Target, a HIT domain-containing protein from a Gammaproteobacteria bacterium: MEFQLDSRLKDDTFFIGDLPLSKVLLMNIANFPWIILVPRINDVSEIFDLNIEHQQKYFEECNFLLKGMSELYLSNKMNIATLGNIVPQLHTHIIVRFTHDDAWPSPVWSHSENNQYNPEEAKLQIDKIGKLLDHYV

Starting design, a 78-residue minibinder: SREEDEEEFARLAALSKAISALIRRVRRRLKARKKSGRSDPEEDERDEALLAELFALKRAIHARLVELDQRKREYERQ

The predicted pose of the binder on its target:
Amino acid sequence: MEFQLDSRLKDDTFFIGDLPLSKVLLMNIANFPWIILVPRINDVSEIFDLNIEHQQKYFEECNFLLKGMSELYLSNKMNIATLGNIVPQLHTHIIVRFTHDDAWPSPVWSHSENNQYNPEEAKLQIDKIGKLLDHYV
Amino acid sequence: SREEDEEEFARLAALSKAISALIRRVRRRLKARKKSGRSDPEEDERDEALLAELFALKRAIHARLVELDQRKREYERQ
């Protein structure tokens, strides 16, 4: 059966590209450079639902994105979180943080005054991060 | 100088937050008109143009803030 991305994740994001295991999405919140990694495996809600080989690959992809996004945006910190209280399909947030960002030092979920991207700004971020994905080995 | 960079950083960070608030307000009024069926093509076009300008300005300010932060990190390494 073909992989199905949860409609709520699809509706809240823009597609950036694929890594060997996962889809990479841009969260439609312009306040932070914020991506979501989703392993292309149906019926997985928790990291422990992945077999060991997939857990290792998922971690490798998360770590690649953490380092790549940090270098791309010249972050002060990176945040990583897997929550799933609303959307149970396994997905991991990877968020670039700056000391001047709208939520610092709190998690981004504490900030309620978010802005969606306009199309041109979204395209700039998608193109920039998409080029980063091309360097995955 | 370091002091000049710090003052510029503070002013630009404050400006960036103000622009974020304005983007949110313009977006909300545009959505409200479209949802209510009271769309006005001229007003909608002006708001879309304003949003594009605000995002471009915020991008420019962010680039400068990152540059100033990089200089700060260089000062602290020495």

The site on the target consisted mostly of loops, including Ala30–Asn31, Leu74–Ser75, Phe98–Asp102 and Glu113–Asn118, together with Asn76 in a strand and Glu121 and Leu124 in a helix. The binder met it with two helices. Helix 1 lay mainly along target residues 113–116, and helix 2 ran from target Glu121, past Phe98 and His100, to Leu74–Asn76.

All structures and binding outcomes described here were computed, and none was measured. Each mutant was made by replacing binder residues in the running best, initially the starting design, and was compared with it.

## Mutant 1: S20E

Ser20, in binder helix 1, shared a backbone hydrogen bond with target Asn115. Its replacement by glutamate was predicted to be harmful, and the mutant could not be placed reliably on the target. A larger, negative side chain may have been unwelcome near target Asp102 and Glu113.

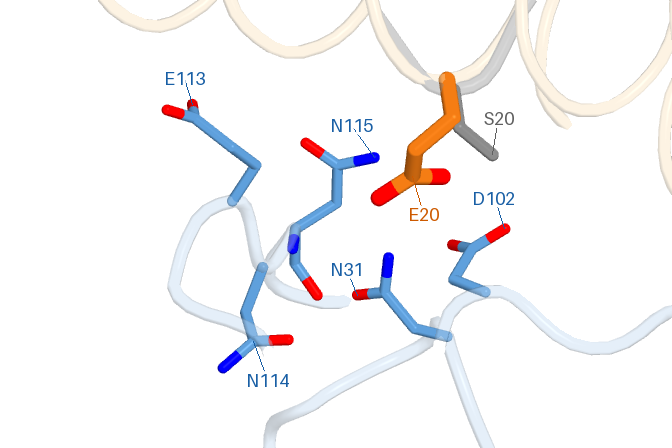
S20E laid onto the earlier pose near target Asp102, Glu113 and Asn115, with the old side chain in gray, the new one in orange and target residues in blue. Each close-up shows one of several predicted models, with close polar atoms joined by dashes; the text follows the consensus of the predictions, so the two can differ.

## Mutant 2: D69E

In helix 2, Asp69 hydrogen-bonded to target Asn76. Prediction marked the change to glutamate as harmful, leaving the binding mode uncertain. Since the charge was conserved, the extra methylene may have carried the carboxylate past its partner.

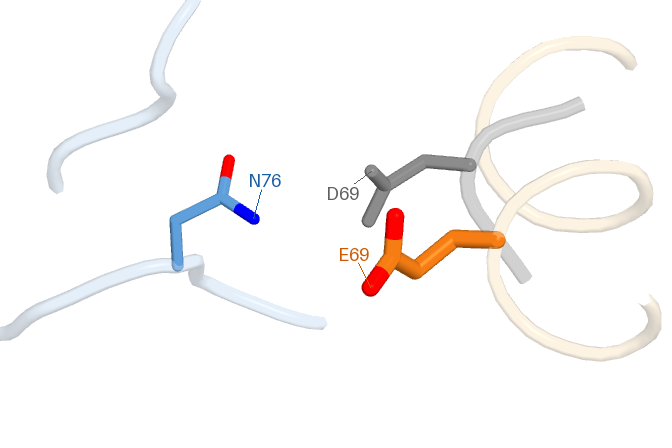
D69E beside target Asn76.

## Mutant 3: A14P/F55W

Ala14 in helix 1 had no consistent target contact, whereas Phe55 in helix 2 rested against target Ala30, Tyr117, Asn118 and Glu121. The pair was predicted to be harmless but brought no gain, and was not kept. Trp55 retained those partners except Tyr117, Pro14 stayed off the target, and binder Val66 reached target Phe98. Proline tends to disturb helices, so opposing effects may have cancelled.

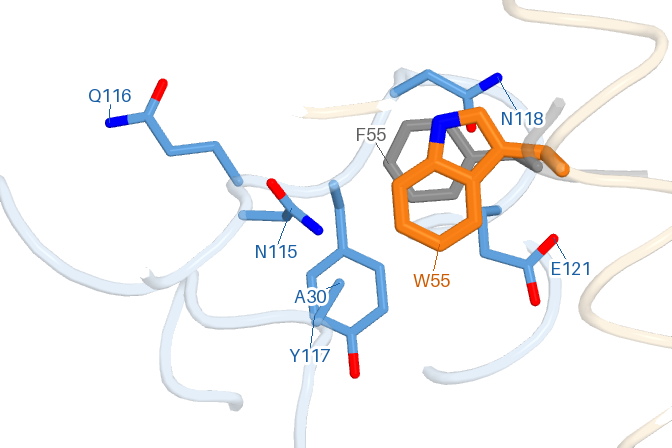
F55W among target Ala30, Tyr117, Asn118 and Glu121.

## Mutant 4: K31Y/R73L

Lys31 in helix 1 lacked a regular partner, and Arg73 in helix 2 hydrogen-bonded to the backbone of target Ser75. Together the replacements were predicted to be harmful, and no dependable complex emerged. A leucine side chain cannot make that bond, which offered one explanation, although Tyr31 could also have contributed.

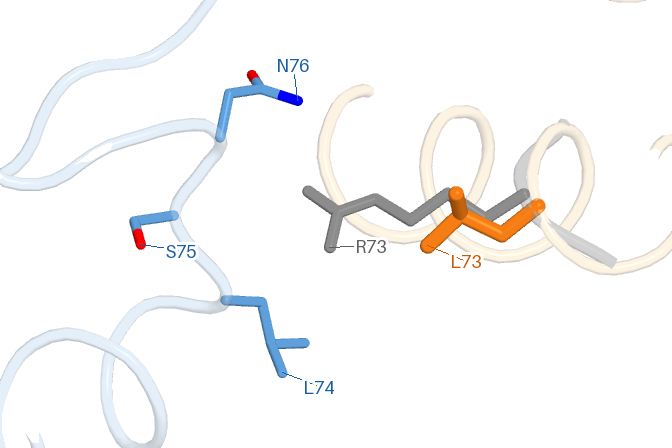
R73L laid onto the earlier pose beside target Leu74, Ser75 and Asn76.

## Mutant 5: R24K/D69A

Arg24 in helix 1 lay against target Glu113, forming a salt bridge with it and a hydrogen bond to its backbone, while Asp69 bonded to target Asn76. The computed effect was harmful, with the binder's position unresolved. Lysine offers fewer hydrogen-bonding geometries than arginine, and alanine has no polar side chain, so either replacement could have been responsible.

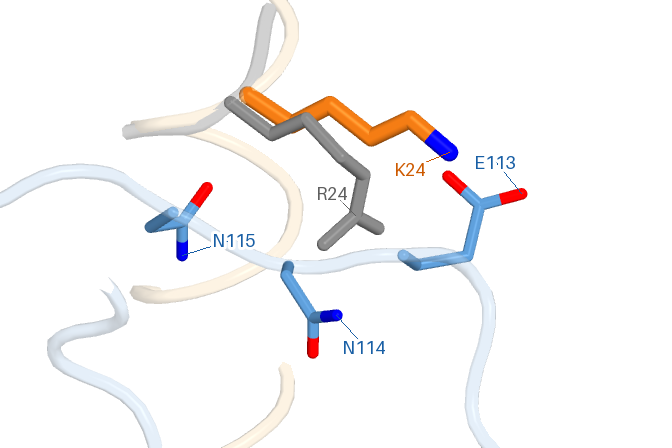
R24K laid onto the earlier pose near target Glu113, Asn114 and Asn115.

## Mutant 6: F55W

Here Phe55, which contacted target Ala30, Tyr117, Asn118 and Glu121, was replaced on its own. Tryptophan was predicted to be helpful, and this mutant became the running best.

The binder shifted, bringing Trp55 against target Ala30, Asn31 and Asn115 and into a hydrogen bond with Glu121. Binder Lys58 gained a salt bridge to target Asp102 and His62 met target His100. Binder Arg27 traded target Gln116 for Asn115, while Ser20 lost its bond to Asn115 and Arg59 left target Leu124. The indole's broad face and NH donor plausibly suited this partly polar patch. The comparison also suggested that Pro14 had masked the benefit in mutant 3.

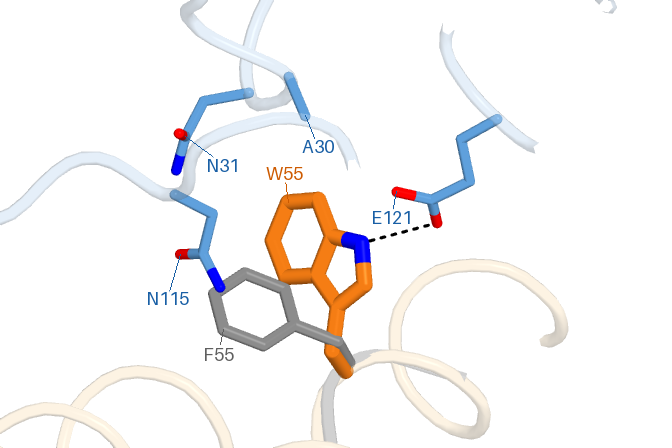
F55W near target Ala30, Asn31, Asn115 and Glu121, with the old binder laid onto the new pose.

## Mutant 7: V66M

Val66 in helix 2 sat against the hydrophobic target residues Leu74 and Phe98. Methionine was predicted to be very harmful, and no trustworthy placement was found. The space probably suited a compact, branched side chain better than a long, flexible one.

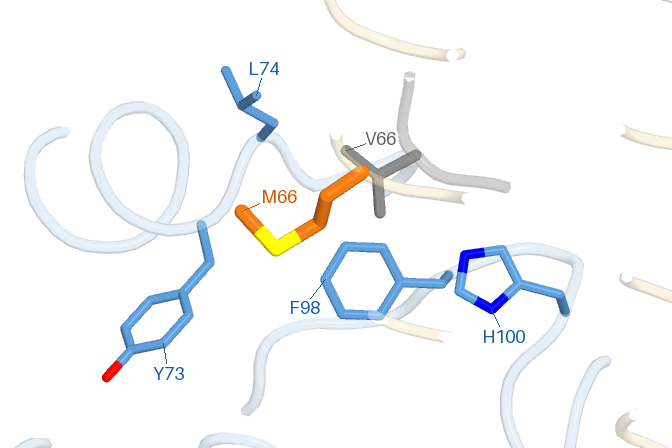
V66M near target Tyr73, Leu74, Phe98 and His100.

## Mutant 8: S20Q

In the running best, Ser20 only grazed target Asp102. Glutamine was predicted to be harmless, with no real advantage, so serine stayed. Gln20 made fuller contact with Asp102. Although glutamate had been tried in an earlier background, the contrast suggested that its charge had mattered more than its size.

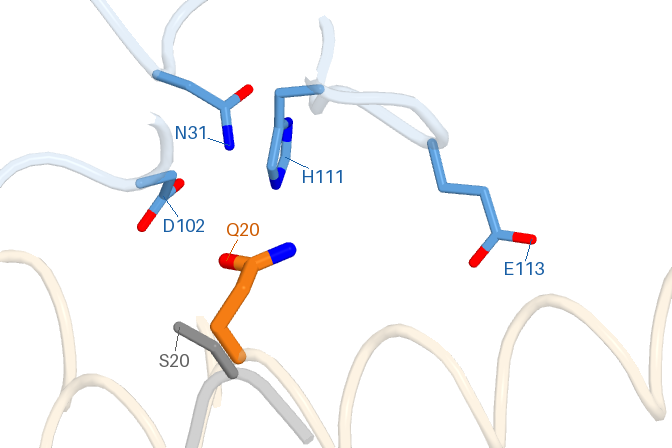
S20Q near target Asn31, Asp102, His111 and Glu113.

## Mutant 9: R24Y/R28Q

Both helix 1 arginines engaged target Glu113, Arg24 by side-by-side contact and Arg28 through a salt bridge. The double replacement was predicted to be helpful and was carried forward.

In a shifted pose, Tyr24 lay against Glu113 and shared a backbone hydrogen bond with target Asn115, while Gln28 had no lasting contact. Binder Ser20 and Ile23 also regained Asn115. Arg27 lost its bond to that residue, and Trp55 lost target Asn31 and its bond to Glu121. Better seating of helix 1 along the loop may have outweighed these losses, though neither replacement could be credited alone.

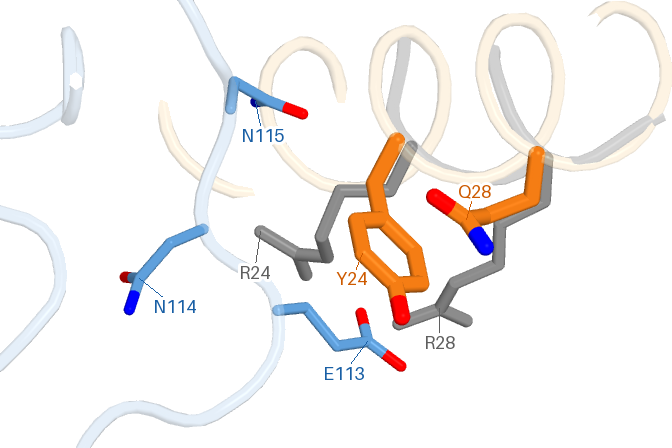
R24Y/R28Q near target Glu113, Asn114 and Asn115, with the old binder laid onto the new pose.

## Mutant 10: L22Q/R27N

In helix 1, Leu22 had no regular contact with the target and Arg27 merely brushed target Gln116. The prediction for this pair was helpful, making it the running best. Gln22 remained away from the target, and Asn27 only skimmed target Asn115. The contacts did not explain the gain.

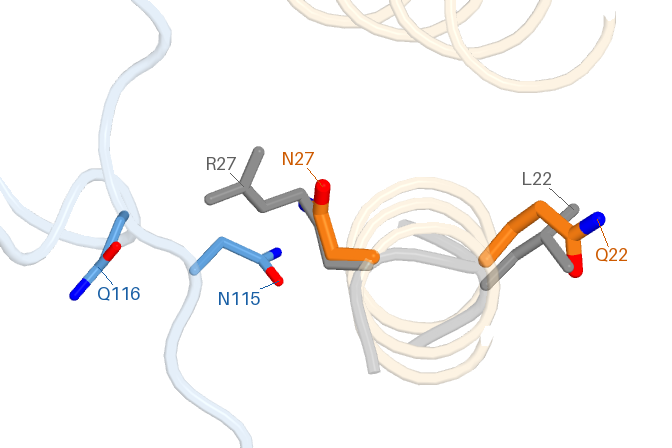
L22Q/R27N, with target Asn115 and Gln116 drawn.

## Mutant 11: Y24L/W55H

Tyr24 contacted target Glu113 and Asn115, and Trp55 covered target Ala30, Asn115 and Glu121. Replacing both was predicted to be strongly harmful. Leu24 preserved the tyrosine's contacts, but His55 touched only target Asn118. Renewed contacts of binder Lys58 with target Asp102 and of Arg59 with target Leu124 did not compensate. The smaller ring at 55 was the likelier cause, although it was not tested alone.

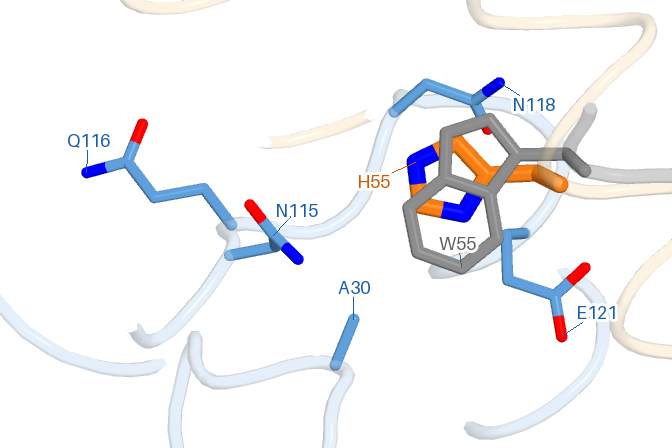
W55H near target Ala30, Asn115, Asn118 and Glu121.

## Mutant 12: I23K

Ile23 in helix 1 leaned against target Asn115. A markedly harmful effect was predicted for lysine. Lys23 hydrogen-bonded to Asn115, and binder Asn27 and Lys31 picked up target Glu113. However, Ser20 lost its bonds to target Asp102 and Asn115, and binder Phe9 left target His100. The long, charged side chain appeared to gain its bond by unseating the earlier part of the helix.

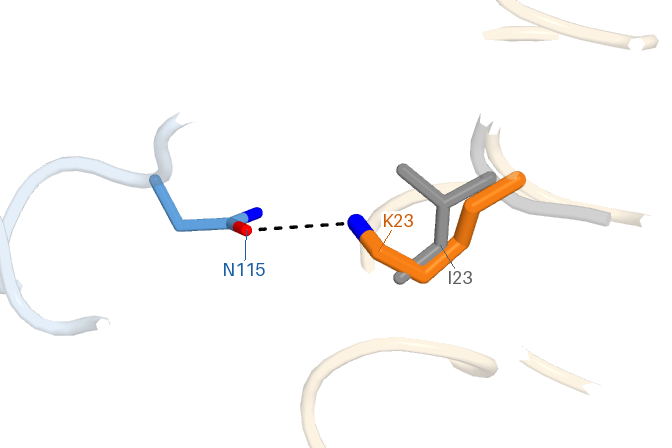
I23K beside target Asn115, with the old binder laid onto the new pose.

## Mutant 13: Y24D/R59Y

Tyr24 adjoined target Glu113 and Asn115, while Arg59 in helix 2 formed a salt bridge with target Glu121. This mutant's predicted effect was harmful. Tyr59 still touched Glu121 but could not pair with its charge, and Asp24 put a carboxylate beside Glu113. Binder residues 20, 23 and 24 all lost Asn115, and Phe9 lost target His100, despite new contacts from Asn27, Lys31 and Trp55. Poorer charge matching at either position was a plausible cause.

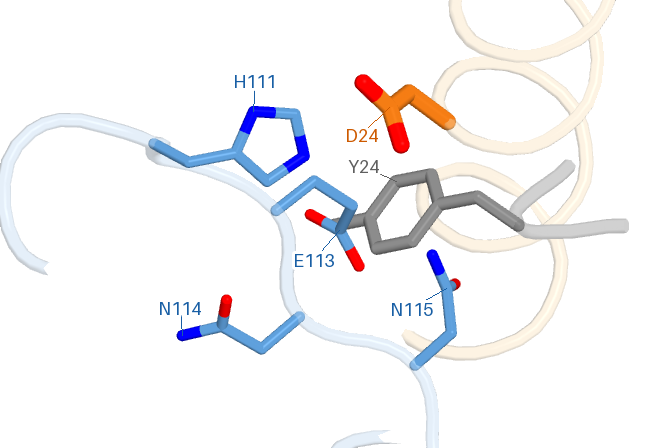
Y24D near target His111, Glu113, Asn114 and Asn115.

## Mutant 14: S20Y/W55Y

Ser20 hydrogen-bonded to target Asp102 and, through a backbone bond, to Asn115, while Trp55 contacted target Ala30, Asn115 and Glu121. The two tyrosines were predicted to be highly harmful. Tyr20 kept the Asn115 bond but exchanged Asp102 for target Ala30 and Asn31. Tyr55 met target Ala30, Asn118 and Glu121 and bonded to the Gln116 backbone. These contacts did not account for so large a loss, although two rings converging on Ala30 may have fitted poorly.

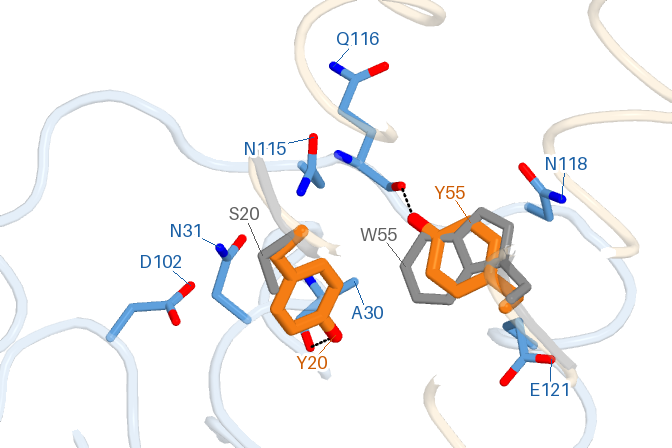
S20Y/W55Y among target Ala30, Asn31, Asp102, Asn115, Gln116 and Glu121.

## Mutant 15: K17D/Y24W

Lys17 in helix 1 lay at the fringe of target His100, Asp101 and Asp102, and Tyr24 rested on target Glu113 beside Asn115. The combination was predicted to be severely harmful and gave no credible docking arrangement. Asp17 may have been repelled by the two target aspartates, or Trp24 may have been too bulky.

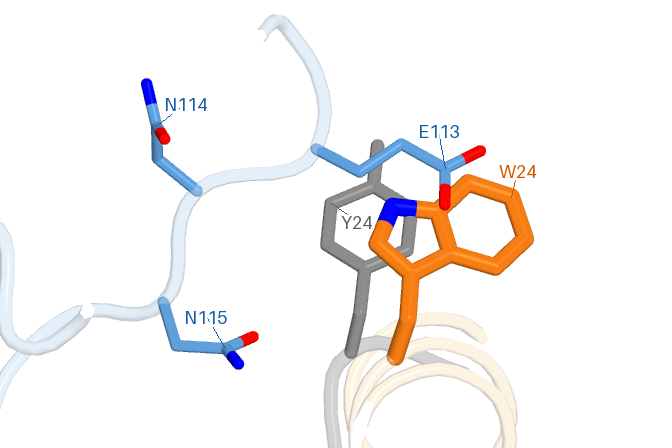
Y24W laid onto the earlier pose near target Glu113, Asn114 and Asn115.

## Mutant 16: I23Q/I61V

Ile23 touched target Asn115, whereas Ile61 in helix 2 had no consistent partner on the target. Predicted to be helpful, these replacements entered the running best. Gln23 hydrogen-bonded to Asn115, Val61 stayed out of contact, and Trp55 added target Tyr117 and Asn118. A neutral amide probably complemented Asn115 without the disruption seen with lysine, though a contribution from Val61 could not be excluded.

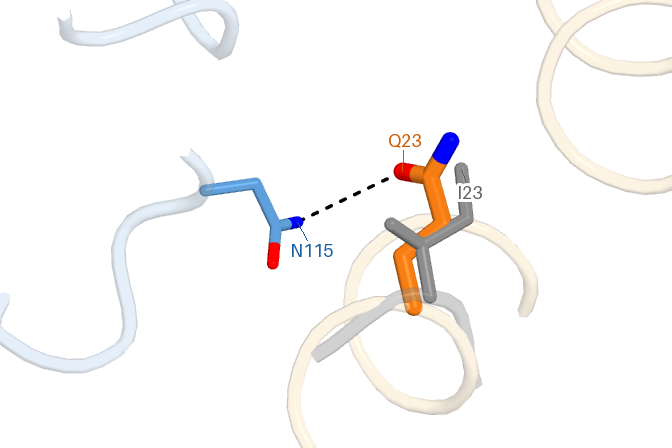
I23Q beside target Asn115.

## Mutant 17: A14P/Y24F

Ala14 remained clear of the target, and Tyr24 still engaged target Glu113 and Asn115. The predicted outcome was harmless, with essentially no change, and the pair was not adopted. Phe24 reproduced both contacts, Pro14 made none, and Val66 again reached target Phe98. The tyrosine hydroxyl thus seemed dispensable, although the proline could have hidden an effect.

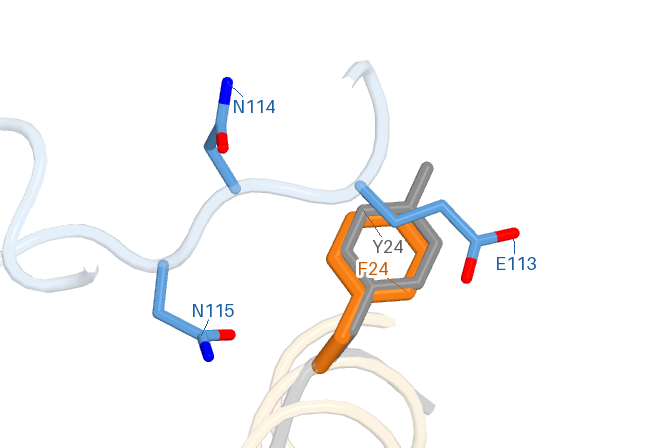
Y24F near target Glu113, Asn114 and Asn115.

## Mutant 18: Q23K

Gln23 hydrogen-bonded to target Asn115. Lysine in its place was predicted to be very harmful. Lys23 also bonded to Asn115, but the binder moved, and Ser20 and Tyr24 lost their bonds to that residue, as did Ser20 to target Asp102. Added contacts from Trp55 and Lys58 did not make up for this. As in mutant 12, lysine apparently satisfied one partner at its neighbours' expense.

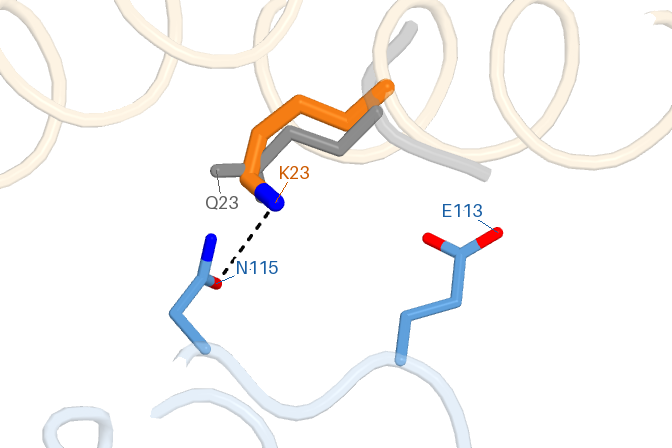
Q23K near target Glu113 and Asn115, with the old binder laid onto the new pose.

## Mutant 19: R59E/L65F

In helix 2, Arg59 formed its salt bridge with target Glu121, and Leu65 lay against target His100. A large harmful effect was predicted. Phe65 still touched His100, but Glu59 no longer held any target contact. Binder Gln23 and His62 lost hydrogen bonds to target Asn115 and His100, respectively, and Trp55 left target Asn118. Repulsion from Glu121 was the most evident explanation, although the bulkier Phe65 may have shared the blame.

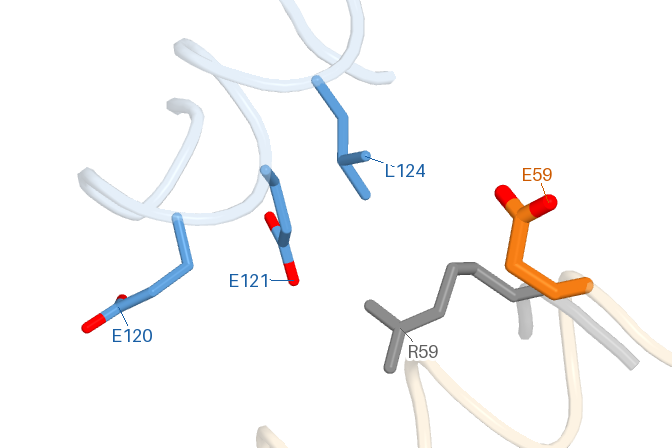
R59E near target Glu120, Glu121 and Leu124.

## Final design and the target's preferences

The best design overall was mutant 16, carrying L22Q/I23Q/R24Y/R27N/R28Q/F55W/I61V. Its modelled interface was confident, and it was predicted to be far better than the starting design.

Final sequence: SREEDEEEFARLAALSKAISAQQYRVNQRLKARKKSGRSDPEEDERDEALLAELWALKRAVHARLVELDQRKREYERQ

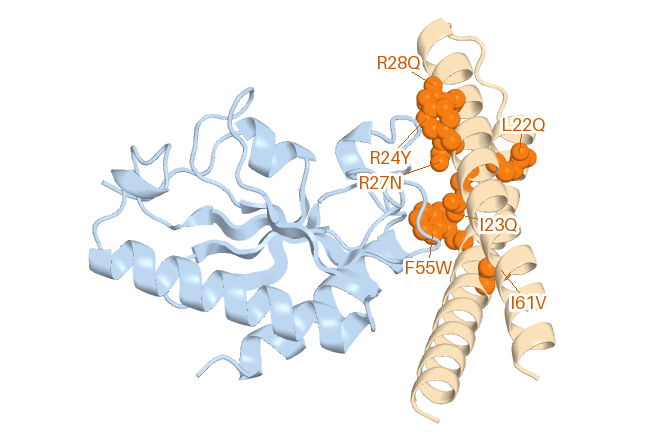
The final complex, with the target in pale blue, the binder in pale orange and side chains differing from the start as orange spheres.

On binder helix 1, the predictions favored a cluster of uncharged residues around target Asn115. Ser20 bonded to both Asn115 and target Asp102, Gln23 offered a neutral amide, and Tyr24 set a single ring against target Glu113. Glutamine at 20 and phenylalanine at 24 appeared tolerable, and the salt bridges to Glu113 seemed dispensable.

On helix 2, they favored tryptophan at 55 over target Ala30, Tyr117, Asn118 and Glu121, with positive Arg59 paired to Glu121. Compact Val66 suited target Leu74, and short, acidic Asp69 suited target Asn76. Arg73, a hydrogen-bond donor to the target Ser75 backbone, and Leu65, against target His100, were changed only in pairs, both of which fared worse. Binder Phe9 and His62 around target His100 and Phe98, and Gln70 against Leu74, completed the interface but were never varied.

The predictions disfavored lysine at 23, glutamate at 20 and longer side chains at 66 and 69. Less directly, because the evidence came from paired replacements, they argued against smaller rings at 55 and against acidic residues at 17, 24 or 59, near the target's own carboxylates. A new hydrogen bond was generally not predicted to pay when it cost helix 1 its hold on Asn115 and Asp102.